# A minibinder against the NifU N-terminal domain protein of Mycoplasmopsis pullorum

The target is the NIF system FeS cluster assembly NifU N-terminal domain-containing protein from Mycoplasmopsis pullorum.

Target sequence: MHFNPNQAREIIMNNYSYVLKNKTILNQPTTVYSDSCADTLMYEITTQDEHISKIDFNAKGCAIFLASTKILFDLIQNKSFEEALKIIELFQIFVNQQRELNDEELSQISDLWVFYNVKTHLNRVNCALVSANEIKSKLI

Starting binder sequence: NPPLSEEEKKRRREIKEDQEFMMLLVLDAIKMGLSKEEIKGIAASFGDNPEERPLKEKIERLLQ

Folding the sequences together gives this model.
Amino acid sequence: MHFNPNQAREIIMNNYSYVLKNKTILNQPTTVYSDSCADTLMYEITTQDEHISKIDFNAKGCAIFLASTKILFDLIQNKSFEEALKIIELFQIFVNQQRELNDEELSQISDLWVFYNVKTHLNRVNCALVSANEIKSKLI
Amino acid sequence: NPPLSEEEKKRRREIKEDQEFMMLLVLDAIKMGLSKEEIKGIAASFGDNPEERPLKEKIERLLQ
Repeated sequence: MHFNPNQAREIIMNNYSYVLKNKTILNQPTTVYSDSCADTLMYEITTQDEHISKIDFNAKGCAIFLASTKILFDLIQNKSFEEALKIIELFQIFVNQQRELNDEELSQISDLWVFYNVKTHLNRVNCALVSANEIKSKLI
Repeated sequence: NPPLSEEEKKRRREIKEDQEFMMLLVLDAIKMGLSKEEIKGIAASFGDNPEERPLKEKIERLLQ
């Protein structure tokens, strides 16, 4: 599979800019500080019958963290816990380069493909996975 | 000086690739009209990593 680096950067920057310019009102958020970076996530998850109805968040951190959070949360909204956990598992496999994903699996992670090369960027795997790891821990 | 190990060669490539990627993001952000604070945030680093210091300095010089 060939990943276009210009398209990846464009998607990353659009999502980063969106998060910076679009703050959400949160009522009783969960606050997360990353152990491995100075990134901060504040979020609220609304669930119904083991489905994710909505995730609202504000975040501060690097472009990889903000973009991966925005893309992931958009992707898993309105999904069952089972579907969301599968997407997260595939994303973890993908960025850690544990194996190649097939075409169906790549389709399931959608725009998260833009993080195809974060393992070769000094510690950026951790930035890409902060929100994925957090949501996984809440849904298990 | 002894030749670099394969592990050290790999680490130097990873540092260089990270710097190049982050600088491309910074240049994109300048074209998009993001503020200096937003641009400085792009490469916010993990912990105290001295290998990231040159990138931060380059970004700061670019924004002056």

All structures here are computed, and every effect on binding is a prediction drawn from them, not a measurement.

## The binder's first helix

We begin with E17F+L24M on the starting design, our template. Binder Glu17 only grazes target Thr120 and His121, while binder Leu24 rests against target Arg9. The pair is predicted to impair binding severely, and the template stays. No reliable pose emerges, and such light original contacts do little to explain why.

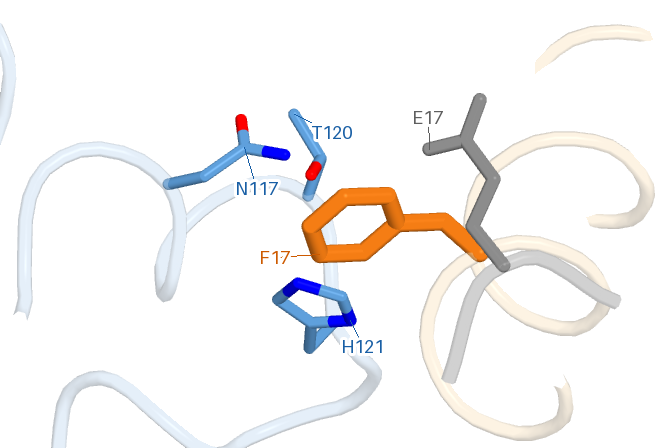
E17F laid onto the earlier pose near target Asn117, Thr120 and His121, with the old side chain gray, the new one orange and target residues blue. The close-ups each come from a single predicted structure, whose polar contacts are dashed; only those that persist from model to model count as bonds in the text.

The next step is A29G+M32R. Binder Ala29 brushes target Met13, and binder Met32 packs against it. Binding is predicted to improve greatly, so this becomes the template. Arg32 keeps the Met13 contact and adds packing and a hydrogen bond with target Asn14, despite lying near the like-charged target Arg9. Gly29 still only brushes Met13, and binder Phe21 gains target Phe3. Arginine's long stem and polar tip plausibly suit neighboring methionine and asparagine, though the two changes are not tested apart.

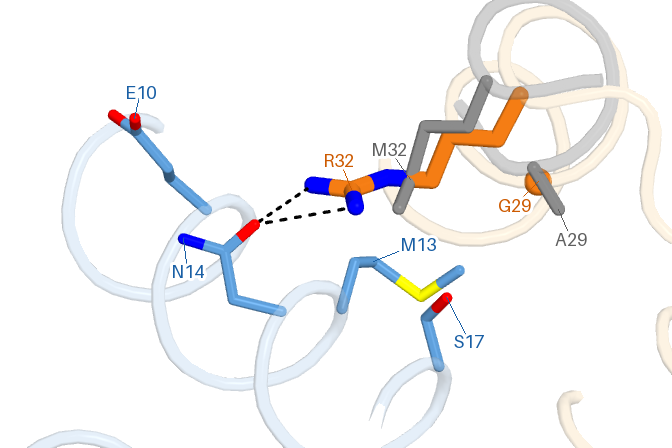
M32R and A29G near target Glu10, Met13, Asn14 and Ser17.

In F21N+R32L, the binder trades Phe21, nestled among target Phe3, Pro5, Ala8, Arg9 and Ile12, and Arg32, with its bond to target Asn14. This is predicted to impair binding heavily, leaving no dependable pose. Asparagine is probably too small and polar for that largely nonpolar patch, and leucine's side chain cannot hydrogen-bond.

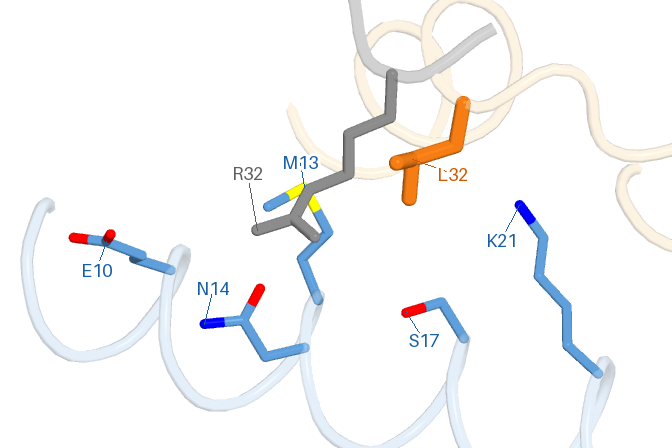
R32L beside target Met13, Asn14 and Ser17.

## Where both helices meet the target

R32A+E38Y pairs Arg32, on target Met13 and Asn14, with Glu38 in helix 2, which lies against target Leu20 and hydrogen-bonds through its backbone to target Tyr16. The variant is predicted to impair binding sharply and has no convincing placement. Alanine presumably cannot reach Asn14, and tyrosine may crowd helix 2.

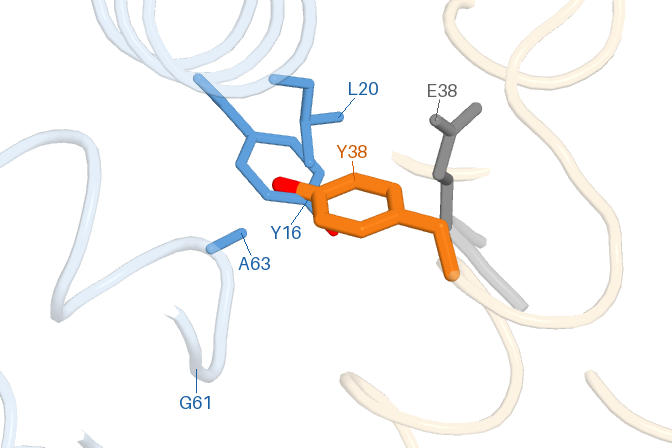
E38Y laid onto the earlier pose near target Tyr16, Leu20 and Ala63.

F21Y+M22Y+E38F+G41W alters Phe21 in its nonpolar patch, Met22 on target Arg124, Glu38 by target Tyr16 and Leu20, and Gly41, whose backbone bonds to that of target Ala63. Together they are predicted to impair binding greatly. The complex cannot be placed with confidence, perhaps because so much bulk obstructs the close backbone approach.

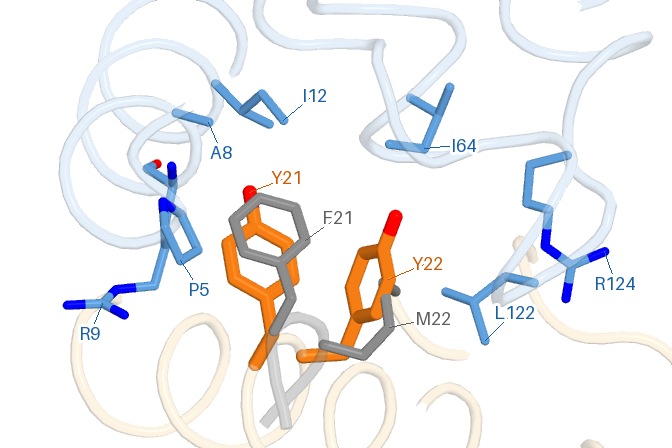
F21Y and M22Y among target Pro5, Arg9, Ile12, Ile64 and Arg124.

The same binder positions, with the same target partners, next receive F21Y+M22E+E38W+G41N. This set too is predicted to impair binding severely, without a settled pose. Glutamate could in principle pair with target Arg124, but both variants add a hydroxyl at position 21, a ring at 38 and a side chain at 41, any of which might be responsible.

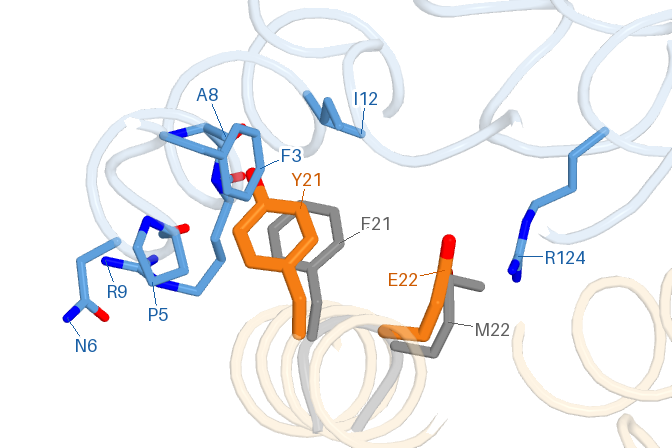
F21Y and M22E laid onto the earlier pose near target Phe3, Arg9, Ile12 and Arg124.

M22Y+L24F replaces binder Met22, on target Arg124, and Leu24, now only skimming target Pro5, Asn6 and Arg9. The change is predicted to impair binding. Tyr22 spreads across target Ile64, Leu122 and Arg124, while Phe24 just reaches target Met13. However, binder Phe21 loses target Phe3, and binder Asp28 loses its salt bridge to target Arg9. The rings may gain local packing at the expense of how helix 1 sits.

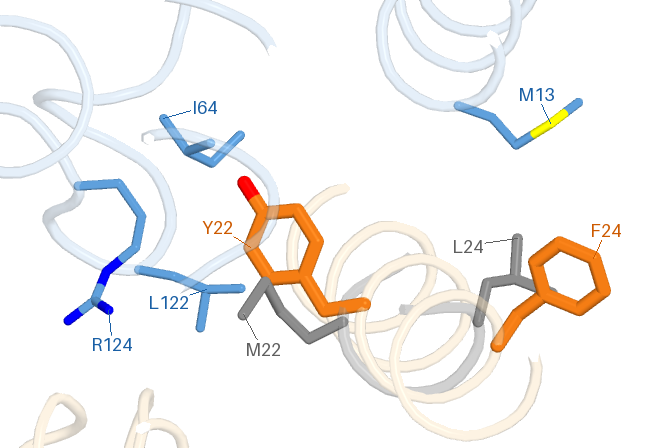
M22Y and L24F near target Met13, Ile64, Leu122 and Arg124, with the old binder laid onto the new pose.

With F21L+G47Y, we revisit Phe21, on target Phe3 through Ile12, and the binder loop's Gly47, which has no steady partner. Binding is predicted to stay about the same, and the template is kept. Leu21 holds target Pro5, Ala8, Arg9 and Ile12, binder Glu17 picks up Phe3, and Tyr47 finds no lasting contact. Binder Lys10 and Glu14 gain hydrogen bonds to target Gln97 and Tyr116, respectively. Position 21 apparently can do without an aromatic ring.

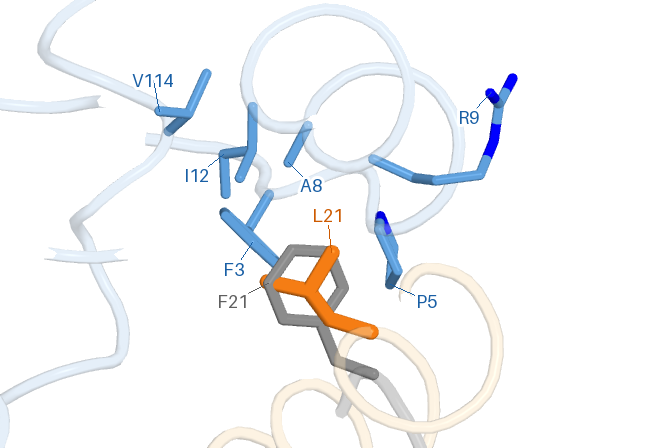
F21L among target Phe3, Pro5, Ala8, Arg9 and Ile12.

## Around target Met13 and His121

D18S+L25F changes binder Asp18, which hydrogen-bonds to target Thr120 and forms a salt bridge with target Arg124, and Leu25, seated on target Arg9, Ile12 and Met13. The two are predicted to impair binding. Ser18 bonds to target His121, and Phe25 keeps leucine's partners, but the pose shifts and binder Phe21 loses target Phe3, Pro5 and Ala8. New contacts from helix 2 evidently do not compensate.

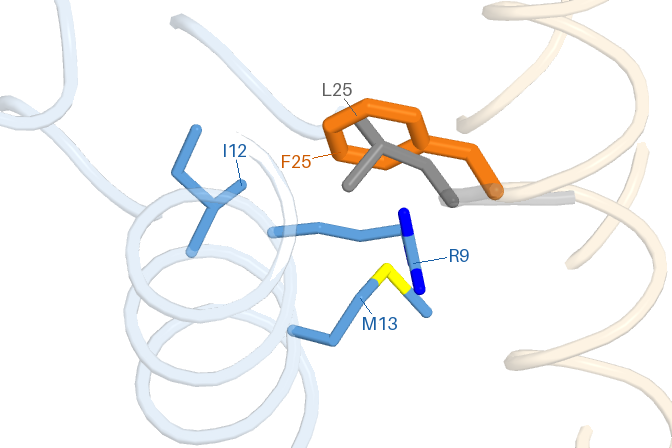
L25F against target Arg9, Ile12 and Met13.

In L25Q+R32Y, both outgoing binder residues touch target Met13, with Leu25 also on Arg9 and Ile12 and Arg32 bonded to Asn14. This step is predicted to impair binding drastically, and no trustworthy pose remains. Glutamine probably suits the greasy seat poorly, and a rigid tyrosine may not reproduce arginine's reach.

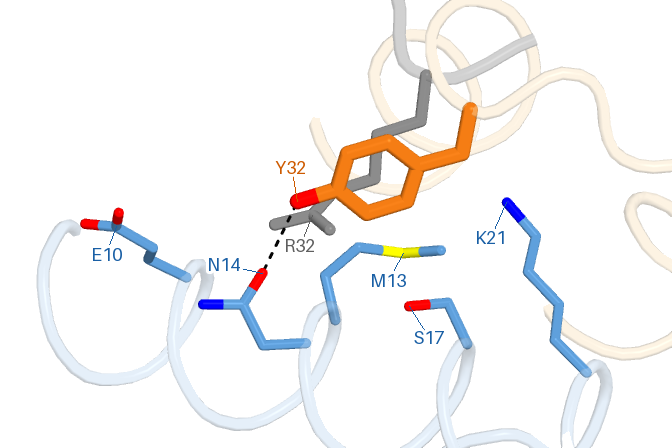
R32Y near target Met13, Asn14 and Ser17.

D18L+I42V swaps Asp18, paired with target Thr120 and Arg124, and Ile42 of helix 2, which covers target Met13, Tyr16 and Ala63. The result is predicted to impair binding. Leu18 packs against target Thr120 and His121 without the polar bonds, and the shorter Val42 misses Ala63. Binder Ser45 gains target Ile64, but the Phe21 contact with target Phe3 and the Asp28 bridge to target Arg9 disappear, suggesting a poorer fit for helix 1.

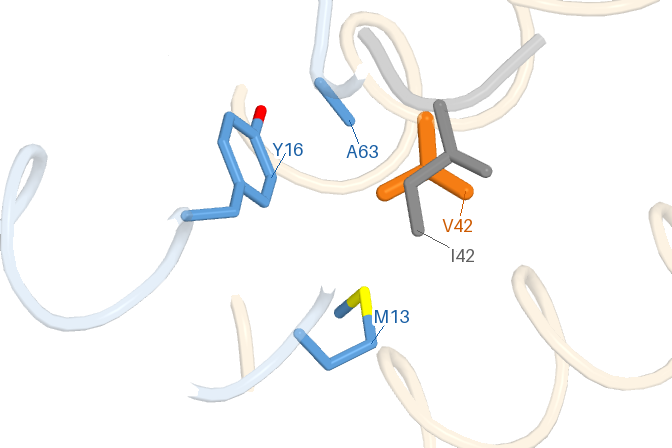
I42V beside target Met13, Tyr16 and Ala63.

R13K+D18A+G47P+L55S again takes Asp18 from target Thr120 and Arg124, while binder Arg13, Gly47 and Leu55 have no steady partners. The combination is predicted to improve binding and becomes the template. Ala18 packs against target His121 and Pro47 against target Leu122, whereas Lys13 and Ser55 remain unengaged.

The pose shifts, too. Binder Met22 gains target Leu122, Leu34 gains target Leu20, and the Ala44 backbone bonds to target Arg124, while Phe21 gives up target Ala8 and Ile12, and Leu25 also leaves Ile12. A small side chain at 18 and a stiffer loop may favor this seating, but no single change can be credited.

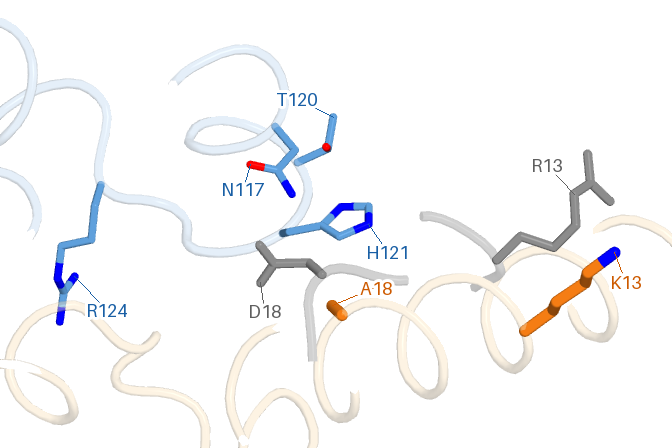
D18A and R13K, with target Asn117, Thr120, His121 and Arg124.

## The loop after helix 2 and the flanking contacts

Next comes L25F+E38D+S45K+F46E. Binder Leu25 lies on target Arg9 and Met13, and Glu38 on target Tyr16 and Leu20. Ser45 packs against target Cys62 and Ile64 and hydrogen-bonds to the Ala63 and Ile64 backbone, while the Phe46 backbone bonds to target Arg124. These changes are predicted to impair binding.

In the shifted pose, Asp38 keeps its contacts and Phe25 adds target Ile12 and Leu122. Lys45 moves to target Asn123 and Arg124, Glu46 merely grazes target Ser36 through Ala38, and binder Phe21 loses target Phe3 and Pro5. Lysine is probably too long to replace serine against the target backbone.

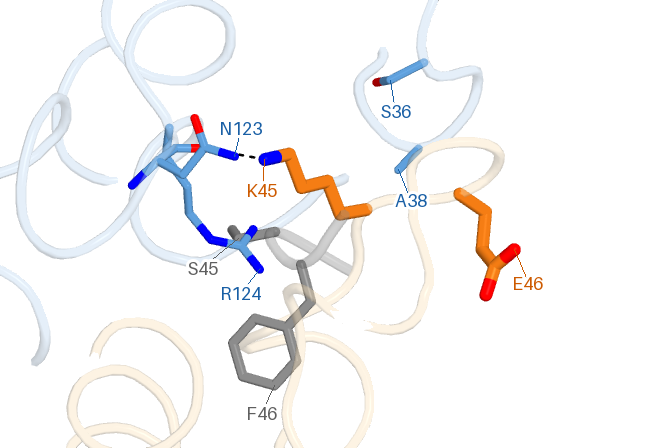
S45K and F46E near target Ser36, Ala38, Asn123 and Arg124, with the old binder laid onto the new pose.

E14N+F21M changes binder Glu14, without a steady partner, and Phe21, now on target Phe3, Pro5 and Arg9. It is predicted to impair binding greatly. Asn14 hardly reaches target Thr120 and His121, and Met21 retains only Arg9. The binder also loses Met22 on target Leu122, Ala44 on target Cys62 and the Asp48 salt bridge to target Arg124. Flexible methionine may anchor helix 1 less well than phenylalanine or leucine.

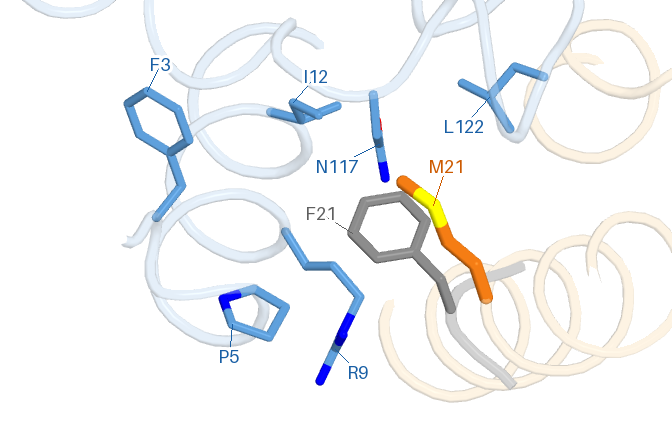
F21M near target Phe3, Pro5, Arg9 and Ile12.

In A18N+I42M, binder Ala18 starts against target His121, and Ile42 against target Met13 and Tyr16. The pair is predicted to impair binding strongly and yields no credible pose. Asparagine may fit poorly beside His121, or methionine may lack isoleucine's compact shape.

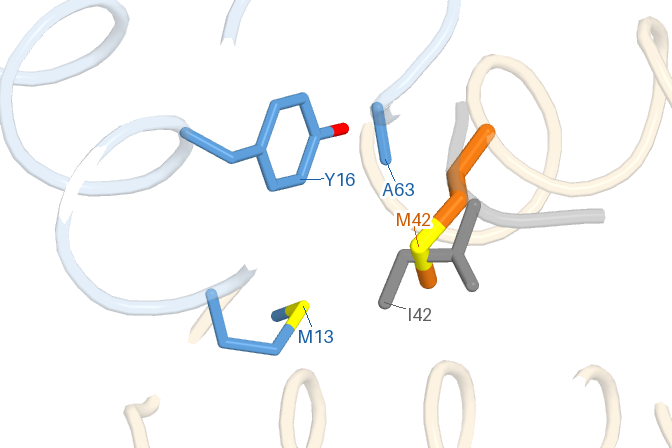
I42M next to target Met13, Tyr16 and Ala63.

K13R+A44E+P47G+E52Q alters binder Ala44, on target Cys62 and backbone-bonded to Arg124, Pro47, on target Leu122, and the unengaged Lys13 and Glu52. Here the changes are predicted to impair binding substantially. Glu44 keeps the backbone bond but loses Cys62, Gly47 trades packing for a backbone bond to Leu122, and Gln52 bonds to the target Thr120 backbone. Arg13 stays free, and binder Phe21 exchanges target Phe3 for Ala8. The new bonds seem not to repay lost packing and loop rigidity.

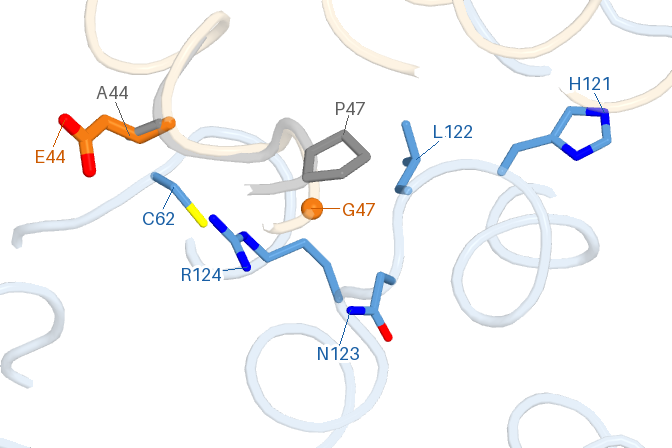
A44E and P47G near target Cys62, Leu122 and Arg124.

A18G+L25R+L34F+A44S replaces binder Ala18 on target His121, Leu25 on target Arg9 and Met13, Leu34 on target Tyr16 and Leu20, and Ala44 by target Cys62 and Arg124. Binding is predicted to be badly impaired, with no reliable pose. Arginine facing target Arg9 is one suspect, and glycine loosening helix 1 is another.

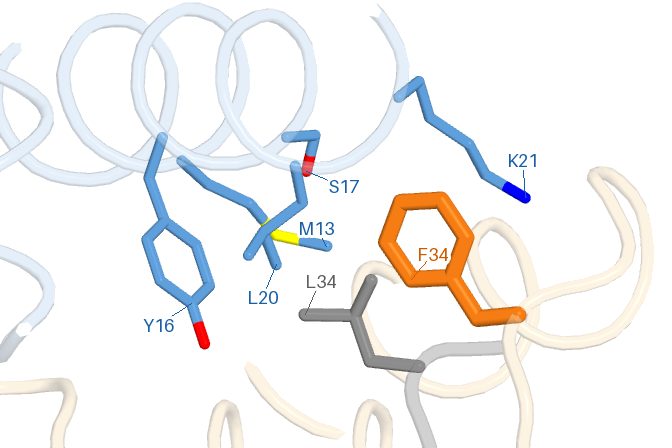
L34F near target Met13, Tyr16 and Leu20.

With E17A+L24Y+E38K+F46T, the outgoing binder residues are Glu17, brushing target His121, Leu24 on target Arg9, Glu38 by target Tyr16 and Leu20, and Phe46, backbone-bonded to target Arg124. This is predicted to impair binding severely, and the pose is again uncertain. A ring at 24 or reversed charge at 38 could contribute, but the contacts do not single out a cause.

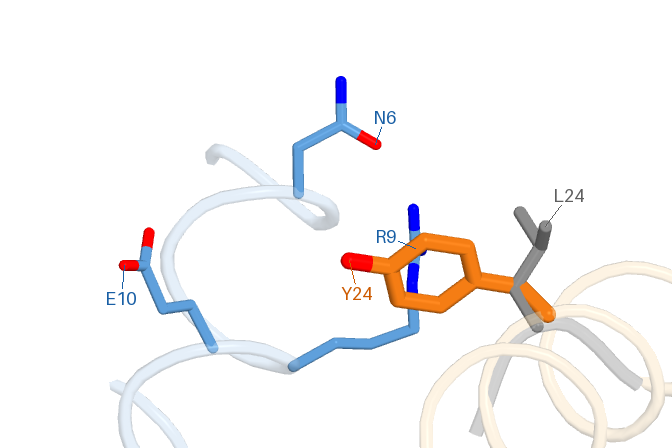
L24Y laid onto the earlier pose near target Asn6, Arg9 and Glu10.

## What the target wants from a binder

The best design carries A29G+M32R and R13K+D18A+G47P+L55S. It has a confidently modeled interface and is predicted to bind far better than the start.

Its sequence: NPPLSEEEKKRRKEIKEAQEFMMLLVLDGIKRGLSKEEIKGIAASFPDNPEERPSKEKIERLLQ

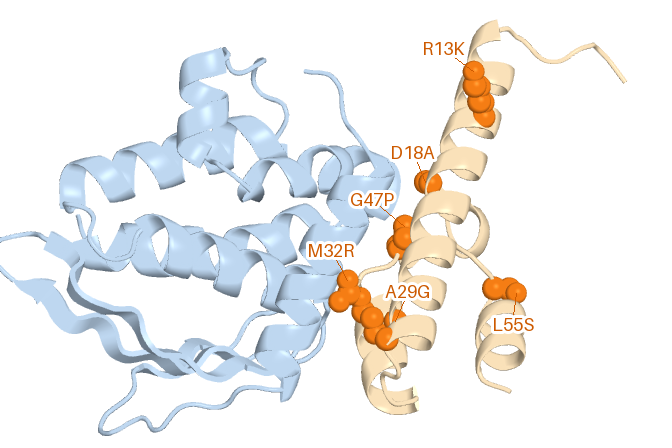
The whole final complex, with the target pale blue, the binder pale orange and side chains that differ from the start as orange spheres.

Because changes always come in groups, preferences at single positions remain inferences. Along helix 1, the predictions favor nonpolar coverage: Phe21, or perhaps leucine, by target Phe3, Pro5 and Arg9, leucines at 24 and 25 on Arg9 and Met13, Met22 on Leu122, and a small Ala18 against His121. Binder Arg32 adds a long side chain that lies on target Met13 and bonds to Asn14.

Beyond that helix, they favor binder Leu34 and an acidic residue at 38 by target Tyr16 and Leu20, with Ile42 on target Met13 and Tyr16. Small binder residues, Gly41, Ala44 and Ser45, approach target Cys62 through Ile64 closely. In the following loop, Pro47 covers target Leu122, while Asp48 and the backbones of residues 44 and 46 engage target Arg124.

The predictions argue against polar side chains at binder positions 21 and 25, rings at 24, 25 and 38, enlarging 41, 44 or 45, and giving up Arg32. They also discourage extra local contacts that come at the cost of existing packing elsewhere in the interface.